# Fitting a helical minibinder to a tetratricopeptide repeat protein

The chemical problem at this site was to cover aromatic and aliphatic side chains interspersed with lysine, arginine and glutamate. Burying nonpolar surface pays, but a charge that loses its water usually needs a partner. The target was a tetratricopeptide repeat protein from candidate-phyla bacteria, and the binder a 73-residue, three-helix miniprotein.

Target: MGLVFLLLLATLACSQKKSAQDYFNEGAKCFEKGEFDRAIEFYNKGIAQAPGSAVGYNLLGMAYRFKFNQSGKKEWRDKEIESFKKSIELEPDFVPALVNLGATFYYSGDKKKAASYFKHALEVMPNHPEAEQLKKMIVEGSEE

Starting binder: MKKEDREIYKKALRKMLKKTKDDGLDEFIFAILQWIRYAEQYGPDDEEIDERIDKMFDRALEKFRKDLKKEKK

All structures and binding effects here were computed, not measured. Each variant was built on the working design, meaning the best so far, and compared with it. Substitutions were always in the binder.

## 1. D26L

Binder Asp26, in helix 2, lay against target Tyr107. With D26L in place, the binder was predicted to underperform the working design. No reliable pose emerged. Leucine looks a reasonable neighbor for a ring, but this position may have preferred a polar group.

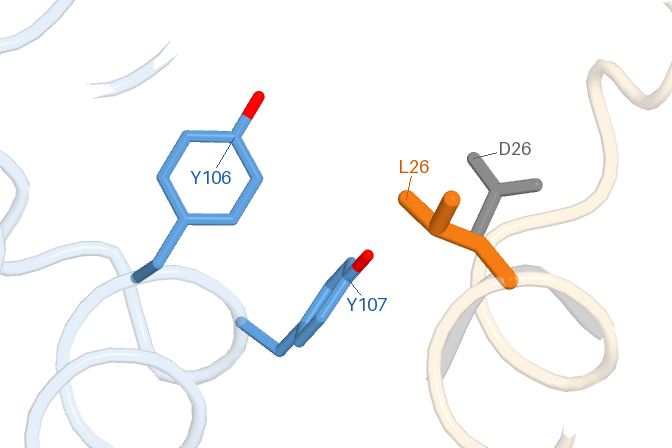
D26L overlaid on the earlier pose near target Tyr106 and Tyr107, with the old side chain gray, the new one orange and target residues blue. Each close-up shows one of several predicted models, with close polar atoms joined by dashes; the description keeps to bonds found in a majority of the models.

## 2. E27H

Binder Glu27 formed a salt bridge with target Arg77 and touched Tyr107, though it sat near the like-charged Glu80. The call for E27H was that predicted binding went down. The model could not place the binder confidently, perhaps because histidine offered the arginine no negative charge.

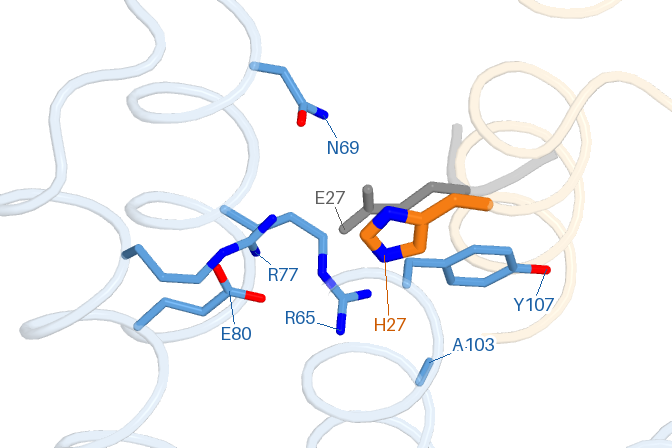
E27H with target Arg77, Glu80 and Tyr107.

## 3. A31E

Binder Ala31 rested on target Phe66. According to the structural model, A31E decreased binding. The pose became uncertain; a larger, charged side chain probably fitted poorly where a methyl had met the ring.

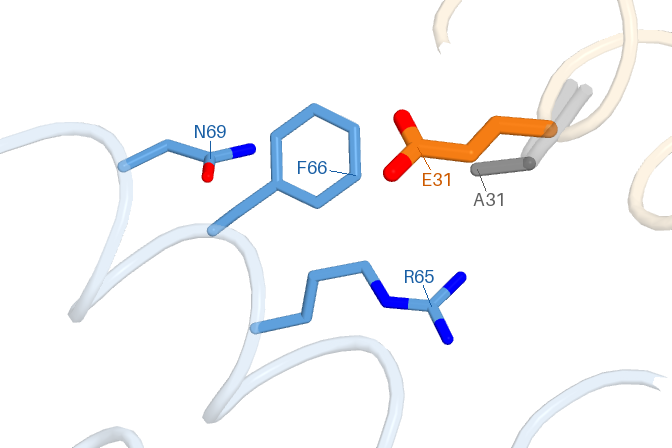
A31E with target Arg65, Phe66 and Asn69.

## 4. D26V, R37H, R59F

Binder Asp26 touched target Tyr107, Arg37 lay on the target's His128 and Pro129, and binder Arg59 hydrogen-bonded to the backbone of target Glu32. With D26V, R37H and R59F in place, the binder appeared weaker in the model. It had no dependable pose. Losing the backbone bond was one possible cause, but none of the substitutions was isolated.

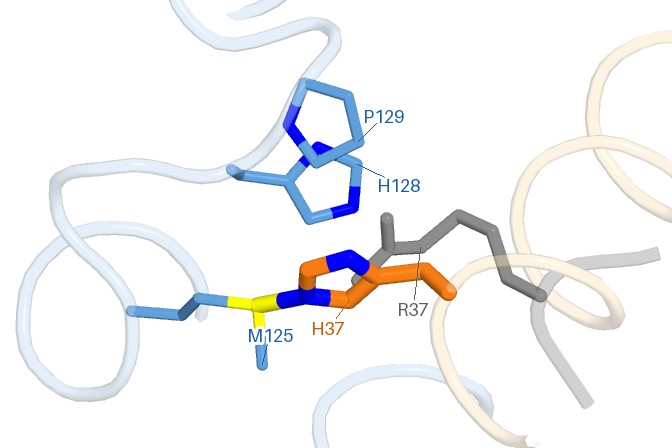
R37H with target Met125, His128 and Pro129.

## 5. Q34H, Y38F

In helix 2, binder Gln34 touched target Val99, and Tyr38 met target Val55 and Leu59. For Q34H with Y38F, predicted binding was about flat, so neither was kept. His34 stayed on Val99, while Phe38 contacted target Asn58, Leu59, Met62, Phe94 and Pro96. Broader packing did not by itself bring a gain.

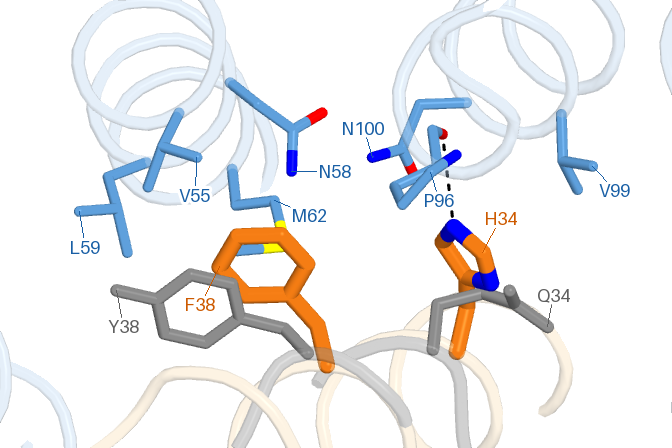
Y38F and Q34H with target Leu59, Met62, Pro96 and Val99.

## 6. F28Y, Y38F

Binder Phe28 leaned on target Phe66, and Tyr38 on target Val55 and Leu59. According to the model, F28Y with Y38F increased binding, and this became the working design. Tyr28 kept Phe66, and Phe38 spread across target Val55, Asn58, Leu59, Met62, Phe94 and Pro96. Shedding a hydroxyl plausibly suited that largely nonpolar patch, although the previous variant showed that Y38F did not guarantee improvement.

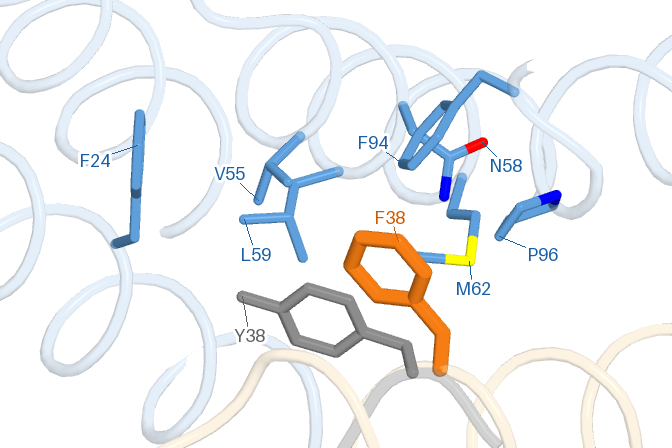
Y38F with target Val55, Leu59, Met62, Phe94 and Pro96.

## 7. W35Y

Binder Trp35 packed against target Phe31 and Met62. With W35Y in place, the binder was predicted to outbind the working design, and the substitution was carried forward. Tyr35 preserved both contacts and added packing and a hydrogen bond to target Glu32. A phenol likely suited this boundary, offering a ring to the nonpolar side and a donor to the polar one.

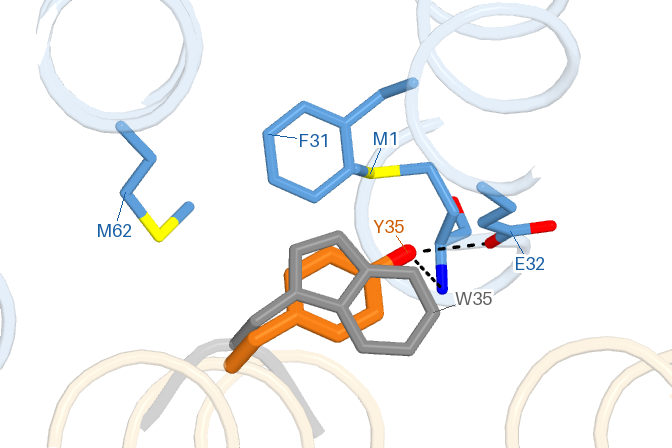
W35Y with target Phe31, Glu32 and Met62.

## 8. F30I, I32Y, M56D

Binder Phe30 covered target Val99, Ala103 and Tyr107; binder Ile32 touched target Phe66; and Met56, in binder helix 3, met target Phe31 and Glu32. For F30I, I32Y and M56D together, predicted binding was sharply down. No convincing complex formed. A lost ring, added bulk or an acid beside Glu32 could each have contributed.

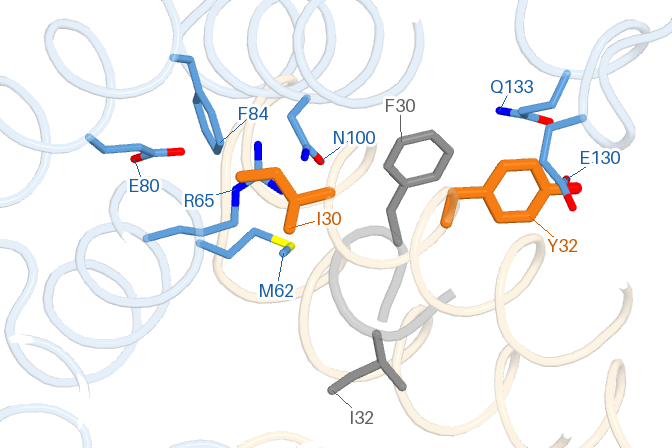
F30I and I32Y overlaid on the earlier pose near target Met62, Arg65, Asn100 and Gln133.

## 9. I32V, R52N

Binder Ile32 touched target Phe66, and binder Arg52 packed and formed a salt bridge with target Glu32. According to the model, I32V with R52N strengthened binding, and both were kept. Both shorter side chains still touched their partners, although that bridge was gone. Binder Asp46 and Glu48 gained bridges to target Lys29, and binder Glu27 was no longer close to target Glu80. The pair may have let the binder settle more favorably.

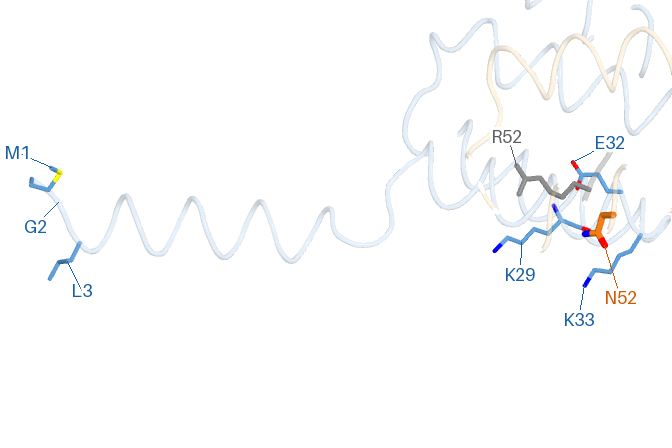
R52N with target Lys29, Glu32 and Lys33.

## 10. R37H, P44R

Binder Arg37 now touched target Pro129 and bridged to Glu130, while Pro44, in a binder loop, met target Asn25. With R37H and P44R in place, the binder appeared to match the working design in predicted binding, and neither was adopted. His37 replaced the bridge with a hydrogen bond, and Arg44 only grazed Asn25. These shifts and others elsewhere may have balanced out.

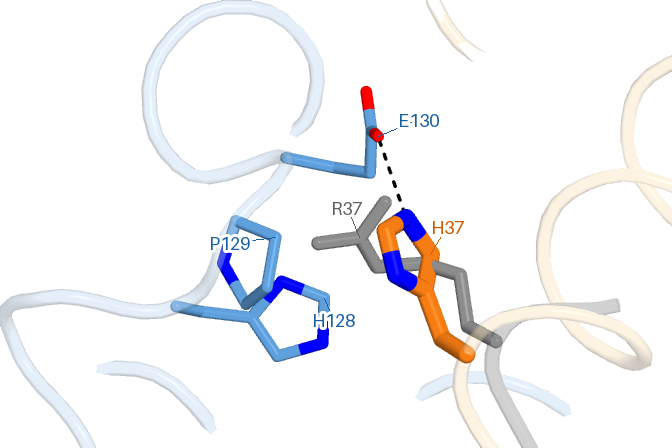
R37H with target His128, Pro129 and Glu130.

## 11. K18P

Binder Lys18, in helix 1, had no persistent target contact. The call for K18P was a drop in predicted binding. Pro18 made no steady contact either, but binder Leu33 lost target Glu130 and binder Ile49 lost target Glu32. Proline lacks a backbone NH and may have distorted the helix, disturbing the interface indirectly.

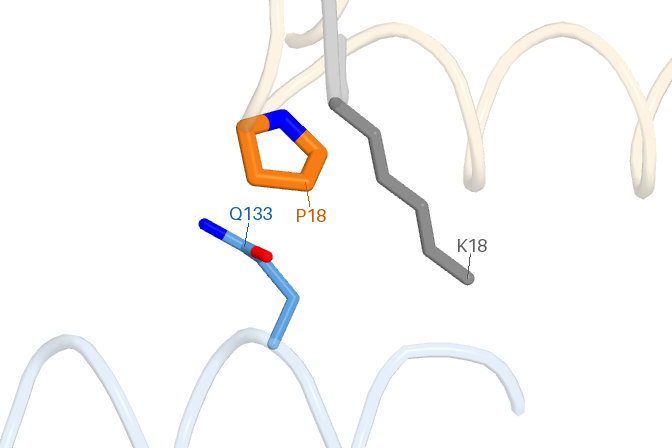
K18P with target Gln133.

## 12. E27D, R59P

Binder Glu27 bridged to target Arg77 and touched Tyr107; binder Arg59 bonded to the backbone of target Glu32. According to the model, E27D with R59P greatly decreased binding. No trustworthy pose remained. Aspartate may have been too short for the bridge, proline may have disrupted helix 3, or both.

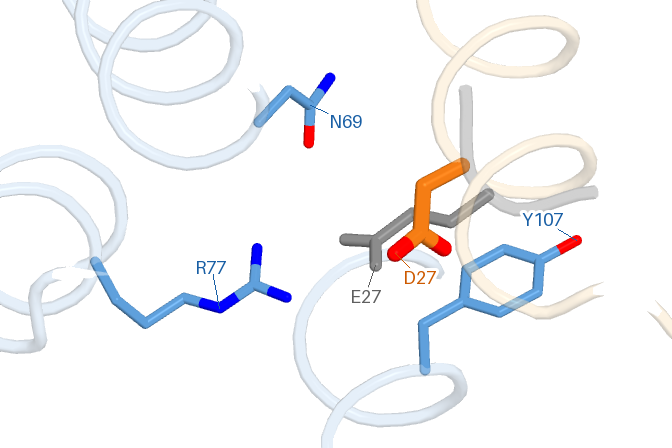
E27D overlaid on the earlier pose near target Asn69, Arg77 and Tyr107.

## 13. R14K, F30P

Binder Arg14 packed and paired with target Glu130, and Phe30 covered target Val99, Ala103 and Tyr107. With R14K and F30P in place, the binder was predicted to fall far below the working design. Its placement was unresolved. Lysine retained the charge, so the likelier suspect was proline, which removed a ring and interrupted the main binding helix.

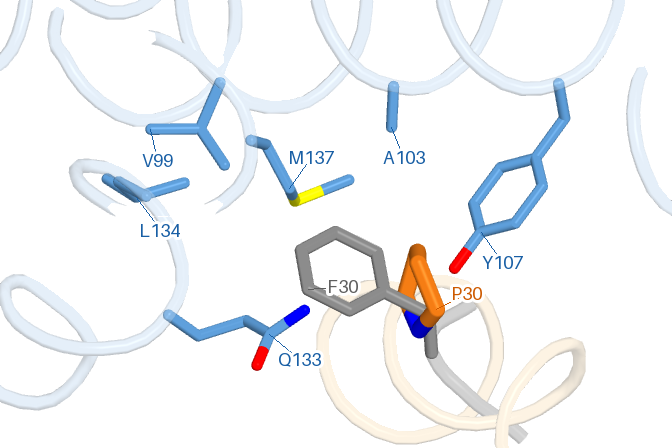
F30P overlaid on the earlier pose near target Val99, Ala103, Tyr107 and Met137.

## 14. K21H, E27M, Y28I

Binder Lys21 sat in a loop without a steady partner, Glu27 engaged target Arg77 and Tyr107, and binder Tyr28 touched target Phe66. For K21H, E27M and Y28I, predicted binding was steeply down. The pose could not be trusted. Removing a salt bridge and the neighboring ring together may have undermined this end of helix 2.

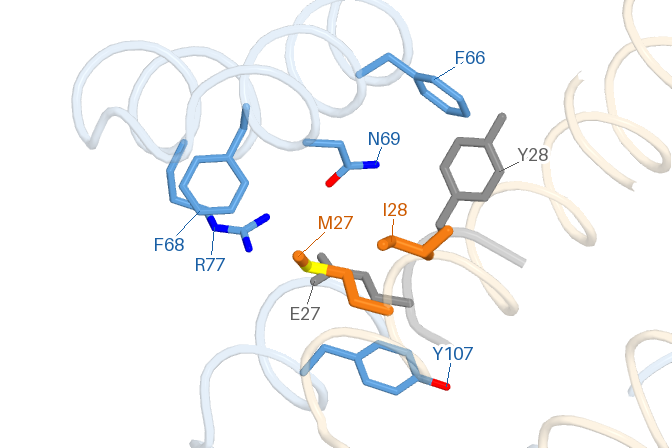
E27M and Y28I with target Phe66, Asn69, Arg77 and Tyr107.

## 15. Q34L

Binder Gln34 rested on target Val99. According to the model, Q34L greatly weakened binding. There was no confident pose, and the old contact did not explain why, since leucine would ordinarily suit a valine neighbor.

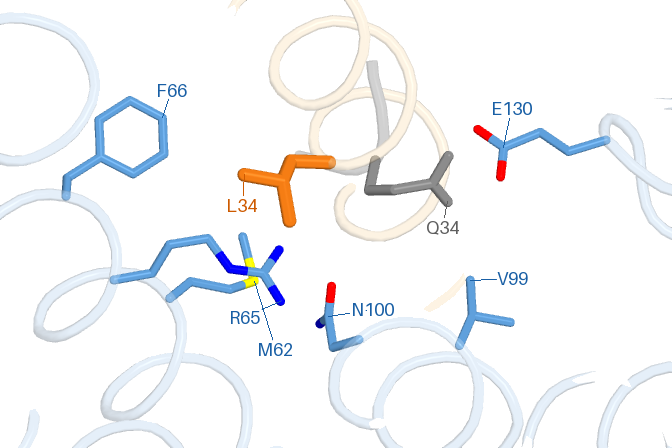
Q34L with target Arg65, Val99, Asn100 and Glu130.

## 16. Y28F, I53L

Binder Tyr28 packed against target Phe66, while binder Ile53 only brushed target Glu32. With Y28F and I53L in place, the binder appeared to underperform in the model. Phe28 kept Phe66 and Leu53 packed against Glu32. Binder Lys18 gained a bridge to target Glu132, while binder Glu48 lost one to target Lys33. The Tyr28 hydroxyl may have mattered, but the contacts did not settle it.

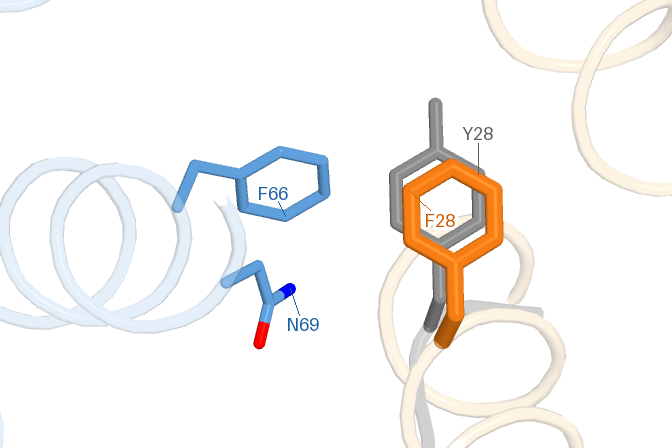
Y28F with target Phe66 and Asn69.

## 17. Q34L, G43F

Binder Gln34 touched target Val99, and Gly43, in the loop after helix 2, had no lasting contact. For Q34L with G43F, predicted binding was up, and both entered the working design. Leu34 stayed on Val99, while Phe43 reached target Phe24, Asn25, Ala28 and Leu59. Binder Phe30 exchanged target Val99 for Gln133 and Met137. Because Q34L alone had fared so poorly on the same background, G43F made the difference, probably by anchoring the loop on a mostly nonpolar patch.

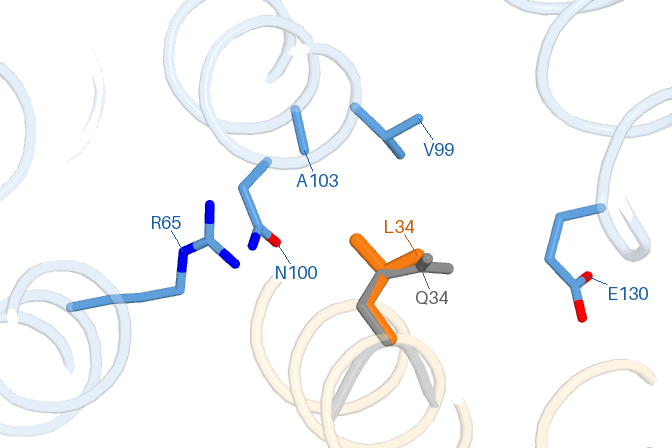
Q34L with target Arg65, Val99, Asn100 and Ala103.

## 18. D23I, K72G

Binder Asp23, early in helix 2, grazed target Tyr107, and Lys72, near the binder's C terminus, had no steady partner. According to the model, D23I with K72G greatly reduced binding. No clear pose emerged. Such sparse contacts explained little, though aspartate often stabilizes the start of a helix.

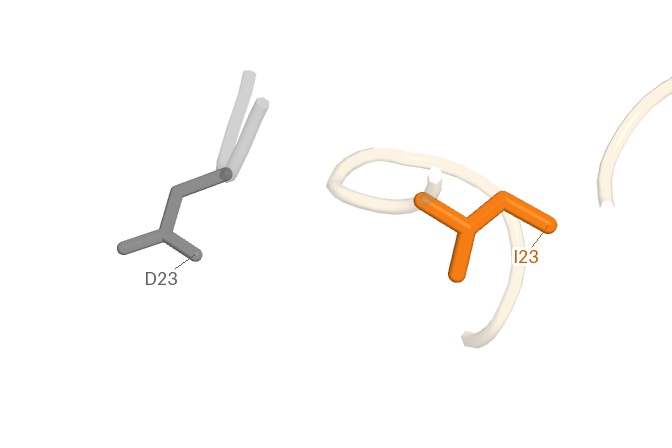
D23I overlaid on the earlier pose, with no target residue close enough to draw.

## 19. D26K, R37D, I53L

Binder Asp26 touched target Tyr107, Arg37 lay on target Pro129, and Ile53 skimmed target Glu32. With D26K, R37D and I53L in place, the binder was predicted to outbind the working design, and all were kept. Lys26 stayed on Tyr107, Leu53 packed against Glu32, and binder Tyr28 gained target Asn69. Asp37 touched Pro129 and Glu130, despite sharing the latter's charge. Lysine may have suited the ring while staying polar, but no single substitution could be credited.

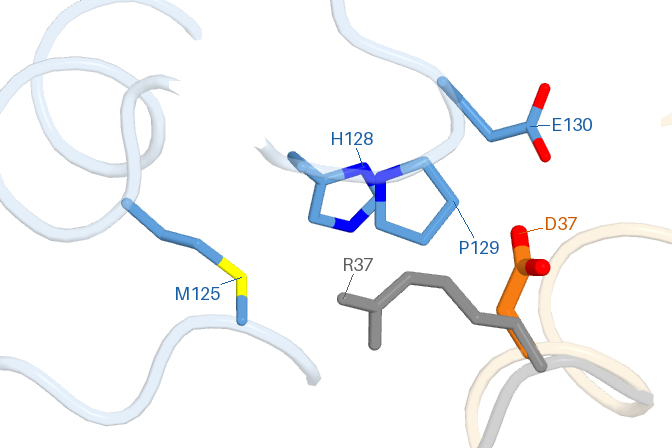
R37D with target His128, Pro129 and Glu130.

## What this target wants

Variant 19 was the best overall, with a confidently modelled interface and predicted binding far better than the starting design's.

Final binder: MKKEDREIYKKALRKMLKKTKDDGLKEYIFAVLLYIDFAEQYFPDDEEIDENLDKMFDRALEKFRKDLKKEKK

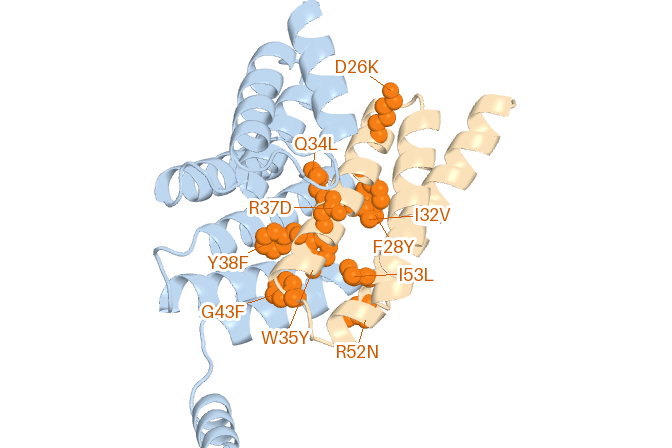
The final complex, with the target pale blue, the binder pale orange and side chains differing from the start as orange spheres.

The predictions favored a largely nonpolar face on binder helix 2: Phe30 against target Ala103, Tyr107 and Met137; Tyr28 with small Ala31 and Val32 around target Phe66; and Phe38 on target Leu59, Met62 and Pro96. The clearest individual gains came from binder Tyr35, which combined packing with a hydrogen bond to target Glu32, and Phe43, which covered the patch around target Phe24. Binder Leu34 was favored only alongside Phe43.

Around that core, the favored design paired binder Glu27 with target Arg77, Arg14 with target Glu130, and Asp46 and Glu48 with target Lys29. Binder Met56 lay on target Phe31, and Arg59 bonded to the backbone of target Glu32. Binder position 37 appeared tolerant of either charge.

The predictions argued against prolines within the binder's helices, an acid at position 31, aliphatic replacements at 26 and giving up Glu27 or Phe30, though several of these warnings rested on variants with multiple substitutions.